The target is an ArsR family transcriptional regulator from Nitrolancea hollandica.

Target sequence: MLADPLRMELIHQLSTESRTMRELVEATGQPPTRIRKHLSVLRQSGLVLMAQRDSETCYTLASPRVRDAYTVVRDLLLDRLTRYGALASVEEAADII

Starting binder: MSEREIEKRLVAEDLRIFFRRLYSLYLEAKRRGFLSEEEEEEIEENLRILREFVEEAIEKILA

This is the structural model for those sequences.
């Protein structure tokens, strides 16, 4: 497998809403040092930004437009592929995203 | 090549894989006839937005 599972999980978590480091640790089960390393590169790419939420630092996808685009595509495809019996393909997509 | 440069290339590959897998799911749903013509147009528009963003992110990582 060429994809890094932690990086893919981080992208998935941030595509649904902004997350603090505590929330990302809870969702991934990974230590903050590993998460921060991946977030650093994702922030350099412009994919992820830091923001404040209730006086706590959080991470988010850089653009609501990008987040909305991802959500529309993912939700529709997963719904159709699971509804019409393409379960193996949906499980693969869910593992990625 | 430095460890940081190697890591940047791995992240760029992950972004390519991320988009490619999403696009492959679209092609599968389209091929099977699971999507209306309107739904195909909507997905293609949003995939174009995602593709552009992913390509820009990769350029920044590898710059």

All structures and binding effects here are model predictions, and experiments might show something different.

## Mutant 1: A29D+F34V

With A29D+F34V, predicted affinity falls. Binder Ala29, in helix 1, lies against target Leu81, while Phe34, in the loop, covers target Arg80, Leu81 and Tyr84. Asp29 meets Leu77 instead, and Val34 keeps only Arg80, adding a backbone hydrogen bond. Putting a charge beside leucines and removing a ring probably costs hydrophobic burial. The starting binder remains the working design.

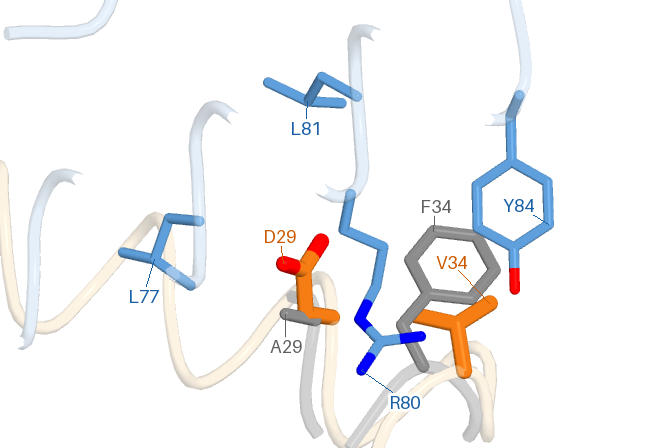
F34V and A29D with target Leu77, Arg80, Leu81 and Tyr84, showing old side chains in gray, new ones in orange and target residues in blue. In every panel, a dashed line is a polar contact in that particular model; the text follows the consensus of the predictions, so the two can differ.

## Mutant 2: R20N+A57Q

R20N+A57Q comes out ahead in the prediction. Binder position 20, in helix 1, has no lasting target contact as either residue. In helix 2, Ala57 rests on target Ser45, whereas Gln57 only grazes Ser45 and Gly46. Neither explains the gain directly, though binder Glu7 and Val11 now engage target Gln44. This becomes the working design.

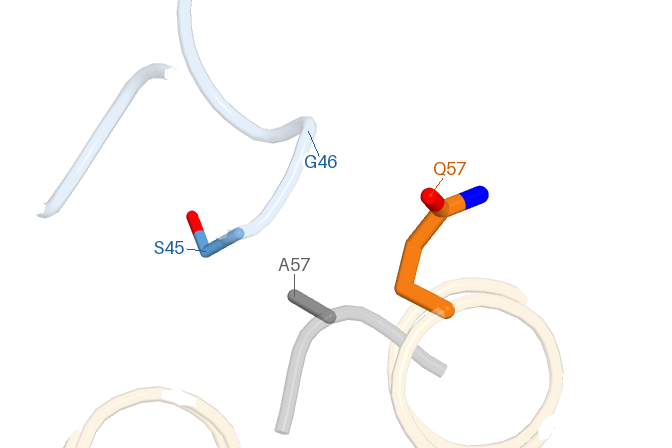
A57Q beside target Ser45 and Gly46.

## Mutant 3: I17F+I49W

I17F+I49W is predicted to impair binding. In binder helix 1, position 17 moves from target Leu2 to Ala3. In helix 2, Trp49 keeps target Arg65 but trades Ala69 for Val66. Binder Arg21 and Leu25 also lose their packing against target Ile96, so one or both rings may be bulky enough to disturb the fit. Neither is kept.

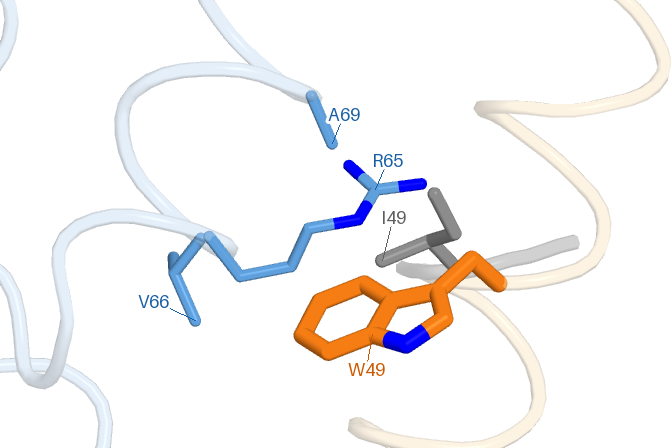
I49W with target Arg65, Val66 and Ala69.

## Mutant 4: E7I+F34Y

Predicted affinity is about the same with E7I+F34Y. Near the start of binder helix 1, Ile7 cannot make Glu7's hydrogen bond to target Gln44 and merely brushes it. In the loop, Tyr34 still covers target Arg80, Leu81 and Tyr84, though no longer Ala86. Unless the effects cancel, the hydrogen bond seems dispensable and either ring serves. The working design is unchanged.

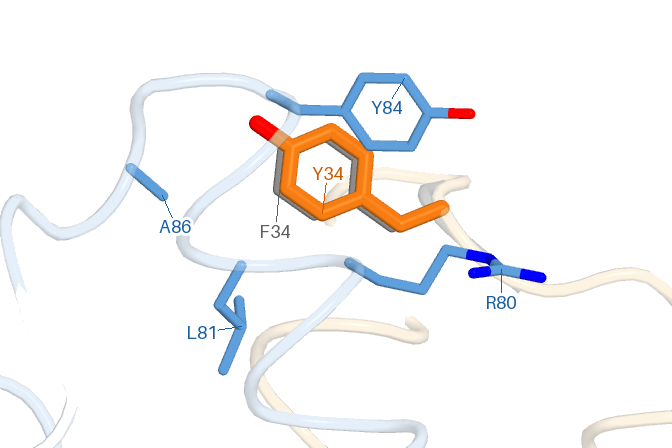
F34Y with target Arg80, Leu81, Tyr84 and Ala86.

## Mutant 5: R21T

R21T is expected to be a stronger binder. Arg21, in binder helix 1, reaches the target's C-terminal end and hydrogen bonds to the backbone of Asp95 and Ile96. Thr21 instead nestles against target Ala3 and Ile97. A compact side chain may fit better between the target's two ends, and it has less flexibility to lose on binding. Thr21 joins the working design.

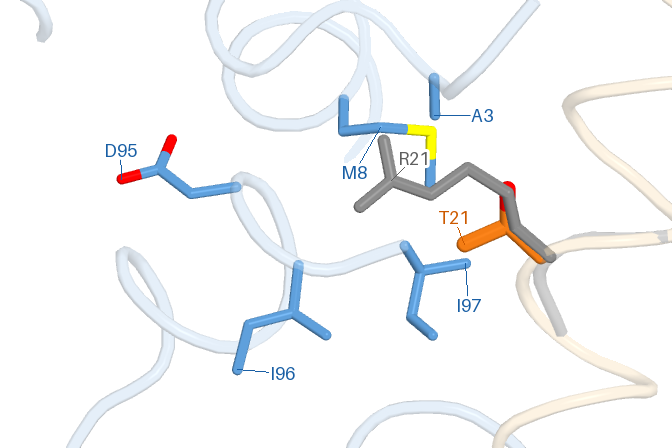
R21T with target Ala3, Met8, Asp95, Ile96 and Ile97.

## Mutant 6: L15A

L15A comes out behind in the prediction. Leu15, in binder helix 1, lies against target Ser45, which alanine can hardly reach. The shorter side chain probably leaves a gap, a reminder that even a polar target residue offers useful surface to cover. Leu15 stays.

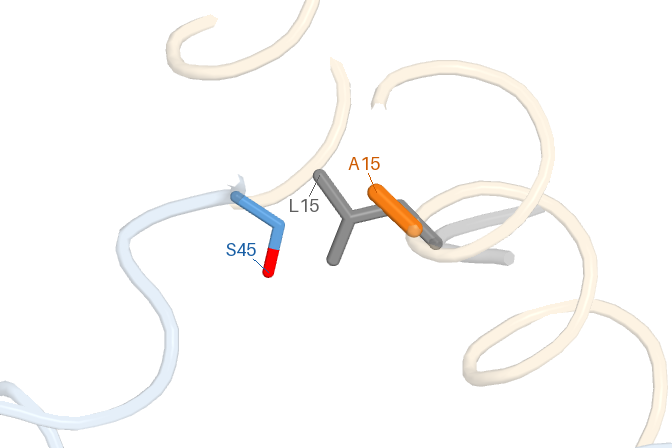
L15A beside target Ser45.

## Mutant 7: Y26N

Y26N leaves predicted affinity essentially level. Tyr26, in binder helix 1, contacts target Leu77, and the smaller, polar Asn26 does too. The aromatic ring therefore seems to add little here. With nothing gained, the working design keeps Tyr26.

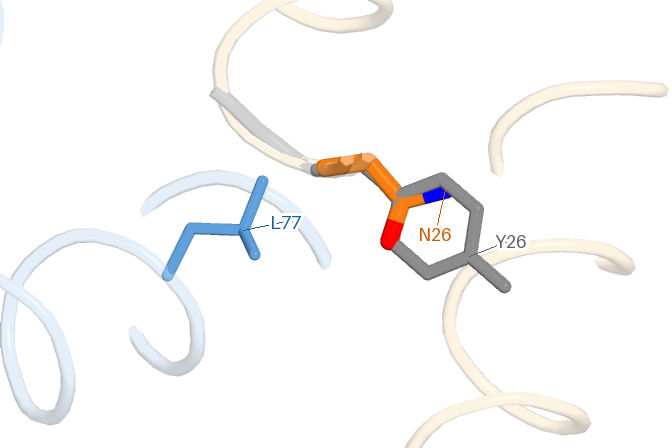
Y26N beside target Leu77.

## Mutant 8: L22G+A29G+L47T

Predicted affinity falls sharply with L22G+A29G+L47T, and the model cannot place this binder reliably. In the working design, binder Leu22 (helix 1) meets target Tyr70 and Val73, Ala29 (helix 1) meets Leu81, and binder Leu47 (helix 2) also meets Val73. The substitutions strip away nonpolar surface, and the glycines probably destabilize helix 1, but their shares cannot be separated. All are discarded.

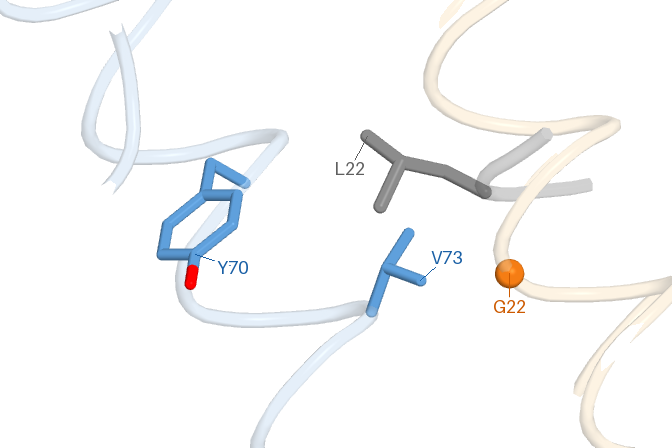
L22G with target Tyr70 and Val73.

## Mutant 9: L25A+E39D

L25A+E39D is predicted to improve binding. In binder helix 1, Leu25 touches target Leu81 and Ile97, while Ala25 touches Ile96 and Ile97. In helix 2, Asp39 preserves both Glu39's salt bridge to target Arg80 and its contact with Leu76. Binder Thr21 gains target Met8, though Ala29 loses Leu81. Shorter side chains may let the helices settle more comfortably, but neither substitution is tested alone. Both enter the working design.

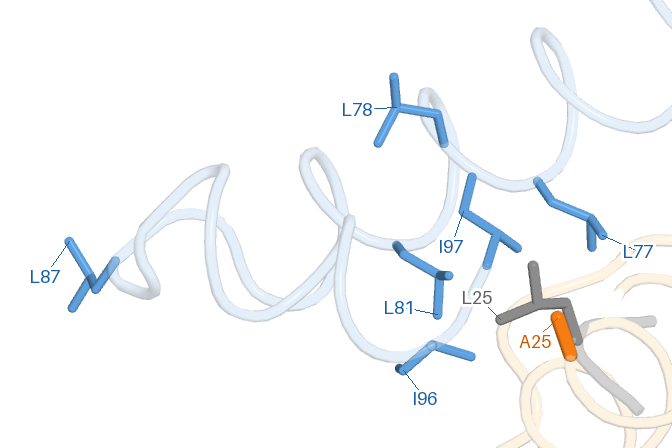
L25A with target Leu77, Leu78, Leu81, Leu87, Ile96 and Ile97.

## Mutant 10: I17D

I17D makes little difference to predicted affinity. Ile17, in binder helix 1, touches target Met1 and Ala3, whereas Asp17 lies against Arg7. An acid is a reasonable neighbor for arginine, but no salt bridge appears, and the new contact may simply offset the lost ones. The working design retains Ile17.

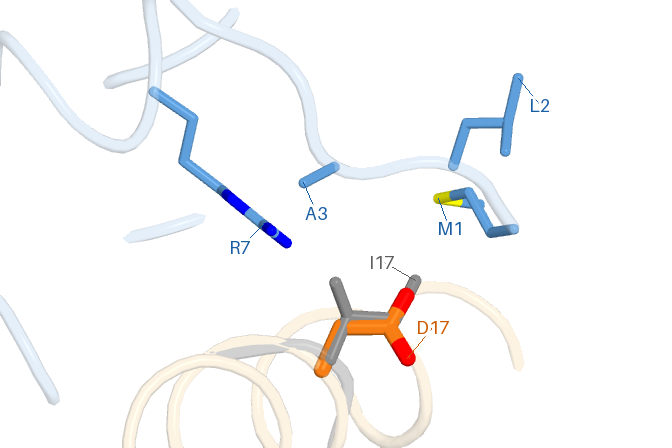
I17D with target Met1, Leu2, Ala3 and Arg7.

## Mutant 11: L15P

L15P is expected to be a much weaker binder. Pro15 still touches target Ser45, as Leu15 does, so that contact does not explain the drop. Proline lacks a backbone NH and probably distorts binder helix 1, which would fit with binder Leu22 losing target Val73 further along. Leu15 is kept.

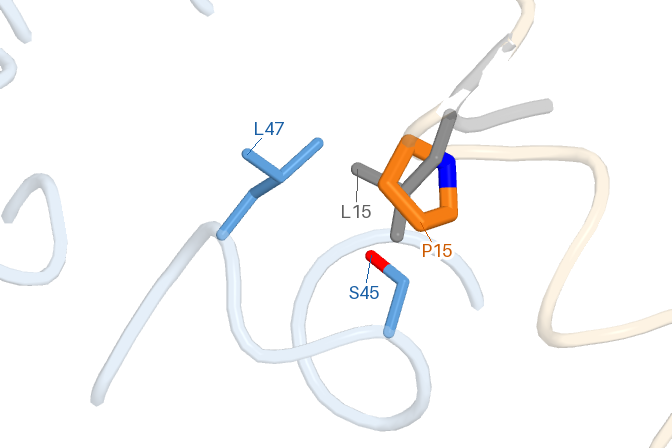
L15P with target Ser45 and Leu47.

## Mutant 12: L10A+D14V+I17D

Predicted affinity rises with L10A+D14V+I17D, all in binder helix 1. Position 10 has no persistent target contact before or after. Val14 gives up Asp14's salt bridge to target Arg7 but lies against both Arg7 and Val41. Asp17 keeps Ile17's contacts with target Met1 and Ala3 and adds Leu2, while binder Leu22 gains target Met8.

Since I17D alone is neutral, the gain probably needs at least one of the other substitutions. Valine may suit Val41 and the nonpolar stem of Arg7, though its effect is not isolated. This is the new working design.

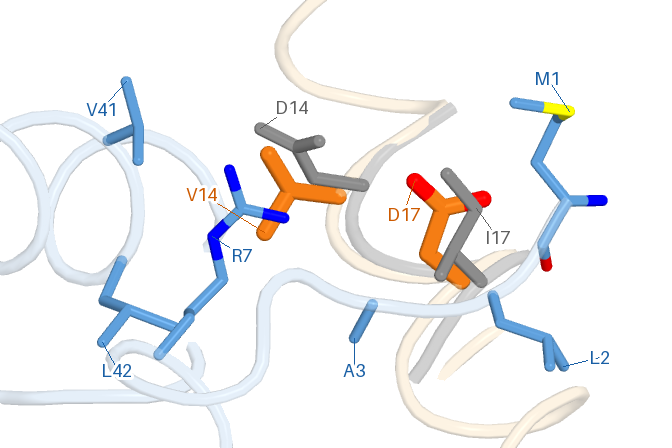
I17D and D14V with target Met1, Leu2, Ala3, Arg7, Val41 and Leu42.

## Mutant 13: Y26H+I49A

Y26H+I49A comes out far behind in the prediction. In binder helix 1, His26 only skims target Leu77, which Tyr26 contacts well. In helix 2, Ile49 spans target Arg65 and Ala69, while Ala49 hardly reaches even Ala69. Because asparagine is tolerated at 26, losing Ile49 is the likelier cause, although histidine could have its own cost. Neither is carried forward.

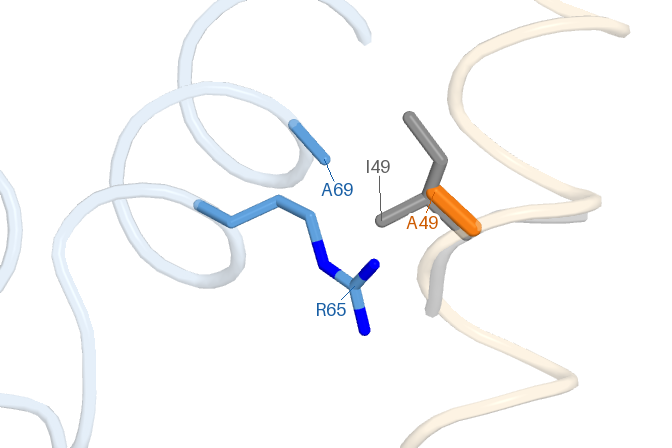
I49A with target Arg65 and Ala69.

## Mutant 14: L35R+D39A

L35R+D39A is predicted to impair binding severely, and no dependable bound arrangement emerges. In the working design, loop residue Leu35 lies against target Arg80, while Asp39 in helix 2 forms a salt bridge with it and touches Leu76. Removing the acid and adding a positive charge plausibly turns attraction into repulsion. The working design stands.

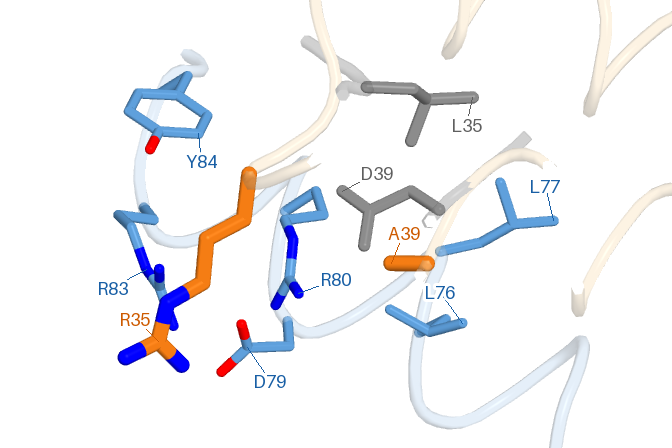
L35R and D39A overlaid on the earlier design's pose, with target Leu76, Leu77, Asp79, Arg80, Arg83 and Tyr84.

## Mutant 15: L50K

With L50K, predicted affinity falls steeply and the binder's placement becomes uncertain. Leu50, in binder helix 2, sits among target Val66, Ala69 and Tyr70. Lysine would probably bury a charge in this largely nonpolar patch with no acid to pair with. Leu50 remains.

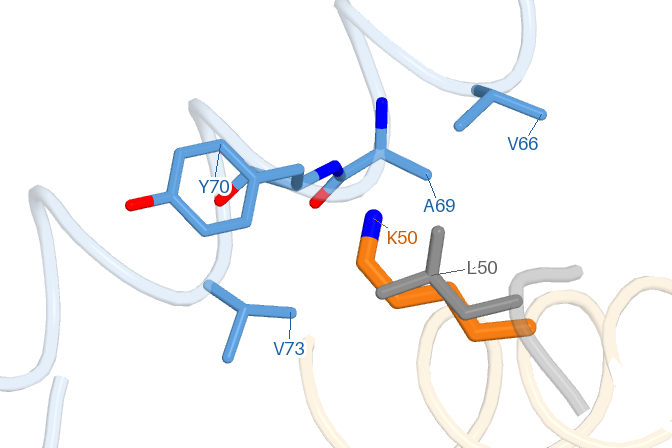
L50K overlaid on the earlier design's pose, with target Val66, Ala69, Tyr70 and Val73.

## Mutant 16: E13F+L35E

E13F+L35E is expected to bind far more weakly, and the model finds no convincing complex. Binder Glu13, in helix 1, has no regular target contact to lose, while Leu35 in the loop leans on target Arg80. Glutamate might seem a good match for arginine, but both mutants that replace Leu35 fare badly, suggesting that its nonpolar bulk matters. Each includes another substitution, so this remains tentative. Neither change is kept.

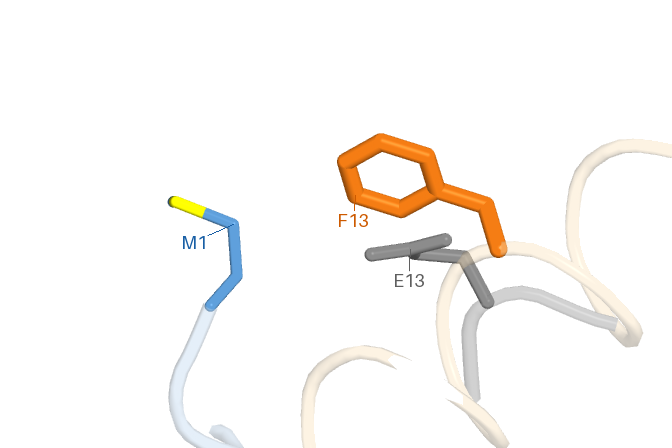
E13F overlaid on the earlier design's pose, with target Met1.

## What this target wants

The best design overall is mutant 12, which carries L10A+D14V+I17D+R20N+R21T+L25A+E39D+A57Q. It is predicted to bind far better than the starting binder, and its interface is modelled with confidence.

Final binder: MSEREIEKRAVAEVLRDFFNTLYSAYLEAKRRGFLSEEDEEEIEENLRILREFVEEQIEKILA

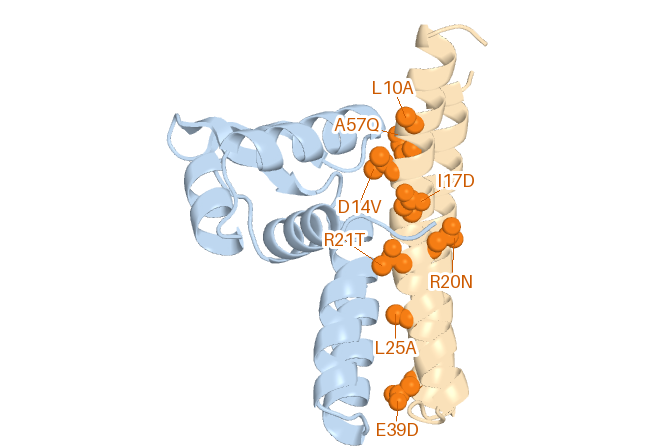
The whole final complex, with the target in pale blue, the binder in pale orange and side chains that differ from the start as orange spheres.

The predictions favor a hydrophobic center. In binder helix 1, Phe18 covers target Met8, Ile11, Leu47 and Tyr70, and Leu22 meets Met8, Tyr70 and Val73. In helix 2, binder Ile43, Leu47, Ile49, Leu50 and Phe53 line the target surface from Ala62 to Leu77. Leu50 has the most direct support, while Phe18, Ile43 and Phe53 are never varied.

Around target Arg80 to Tyr84, the favored designs have an aromatic ring at binder position 34, leucine at 35 and an acid at 39 to pair with Arg80. Leucine is preferred at binder position 15, against target Ser45, and threonine over arginine at 21, near the target's ends. Val14 and Ala25 belong to improved combinations, while binder positions 7, 17 and 26 each tolerate some change.

The predictions argue against a charge at binder position 50, and alanine or proline at 15. Less certainly, since these come in combinations, they disfavor glycines in helix 1, either a tiny or a very bulky residue at 49, and a charge in place of Leu35.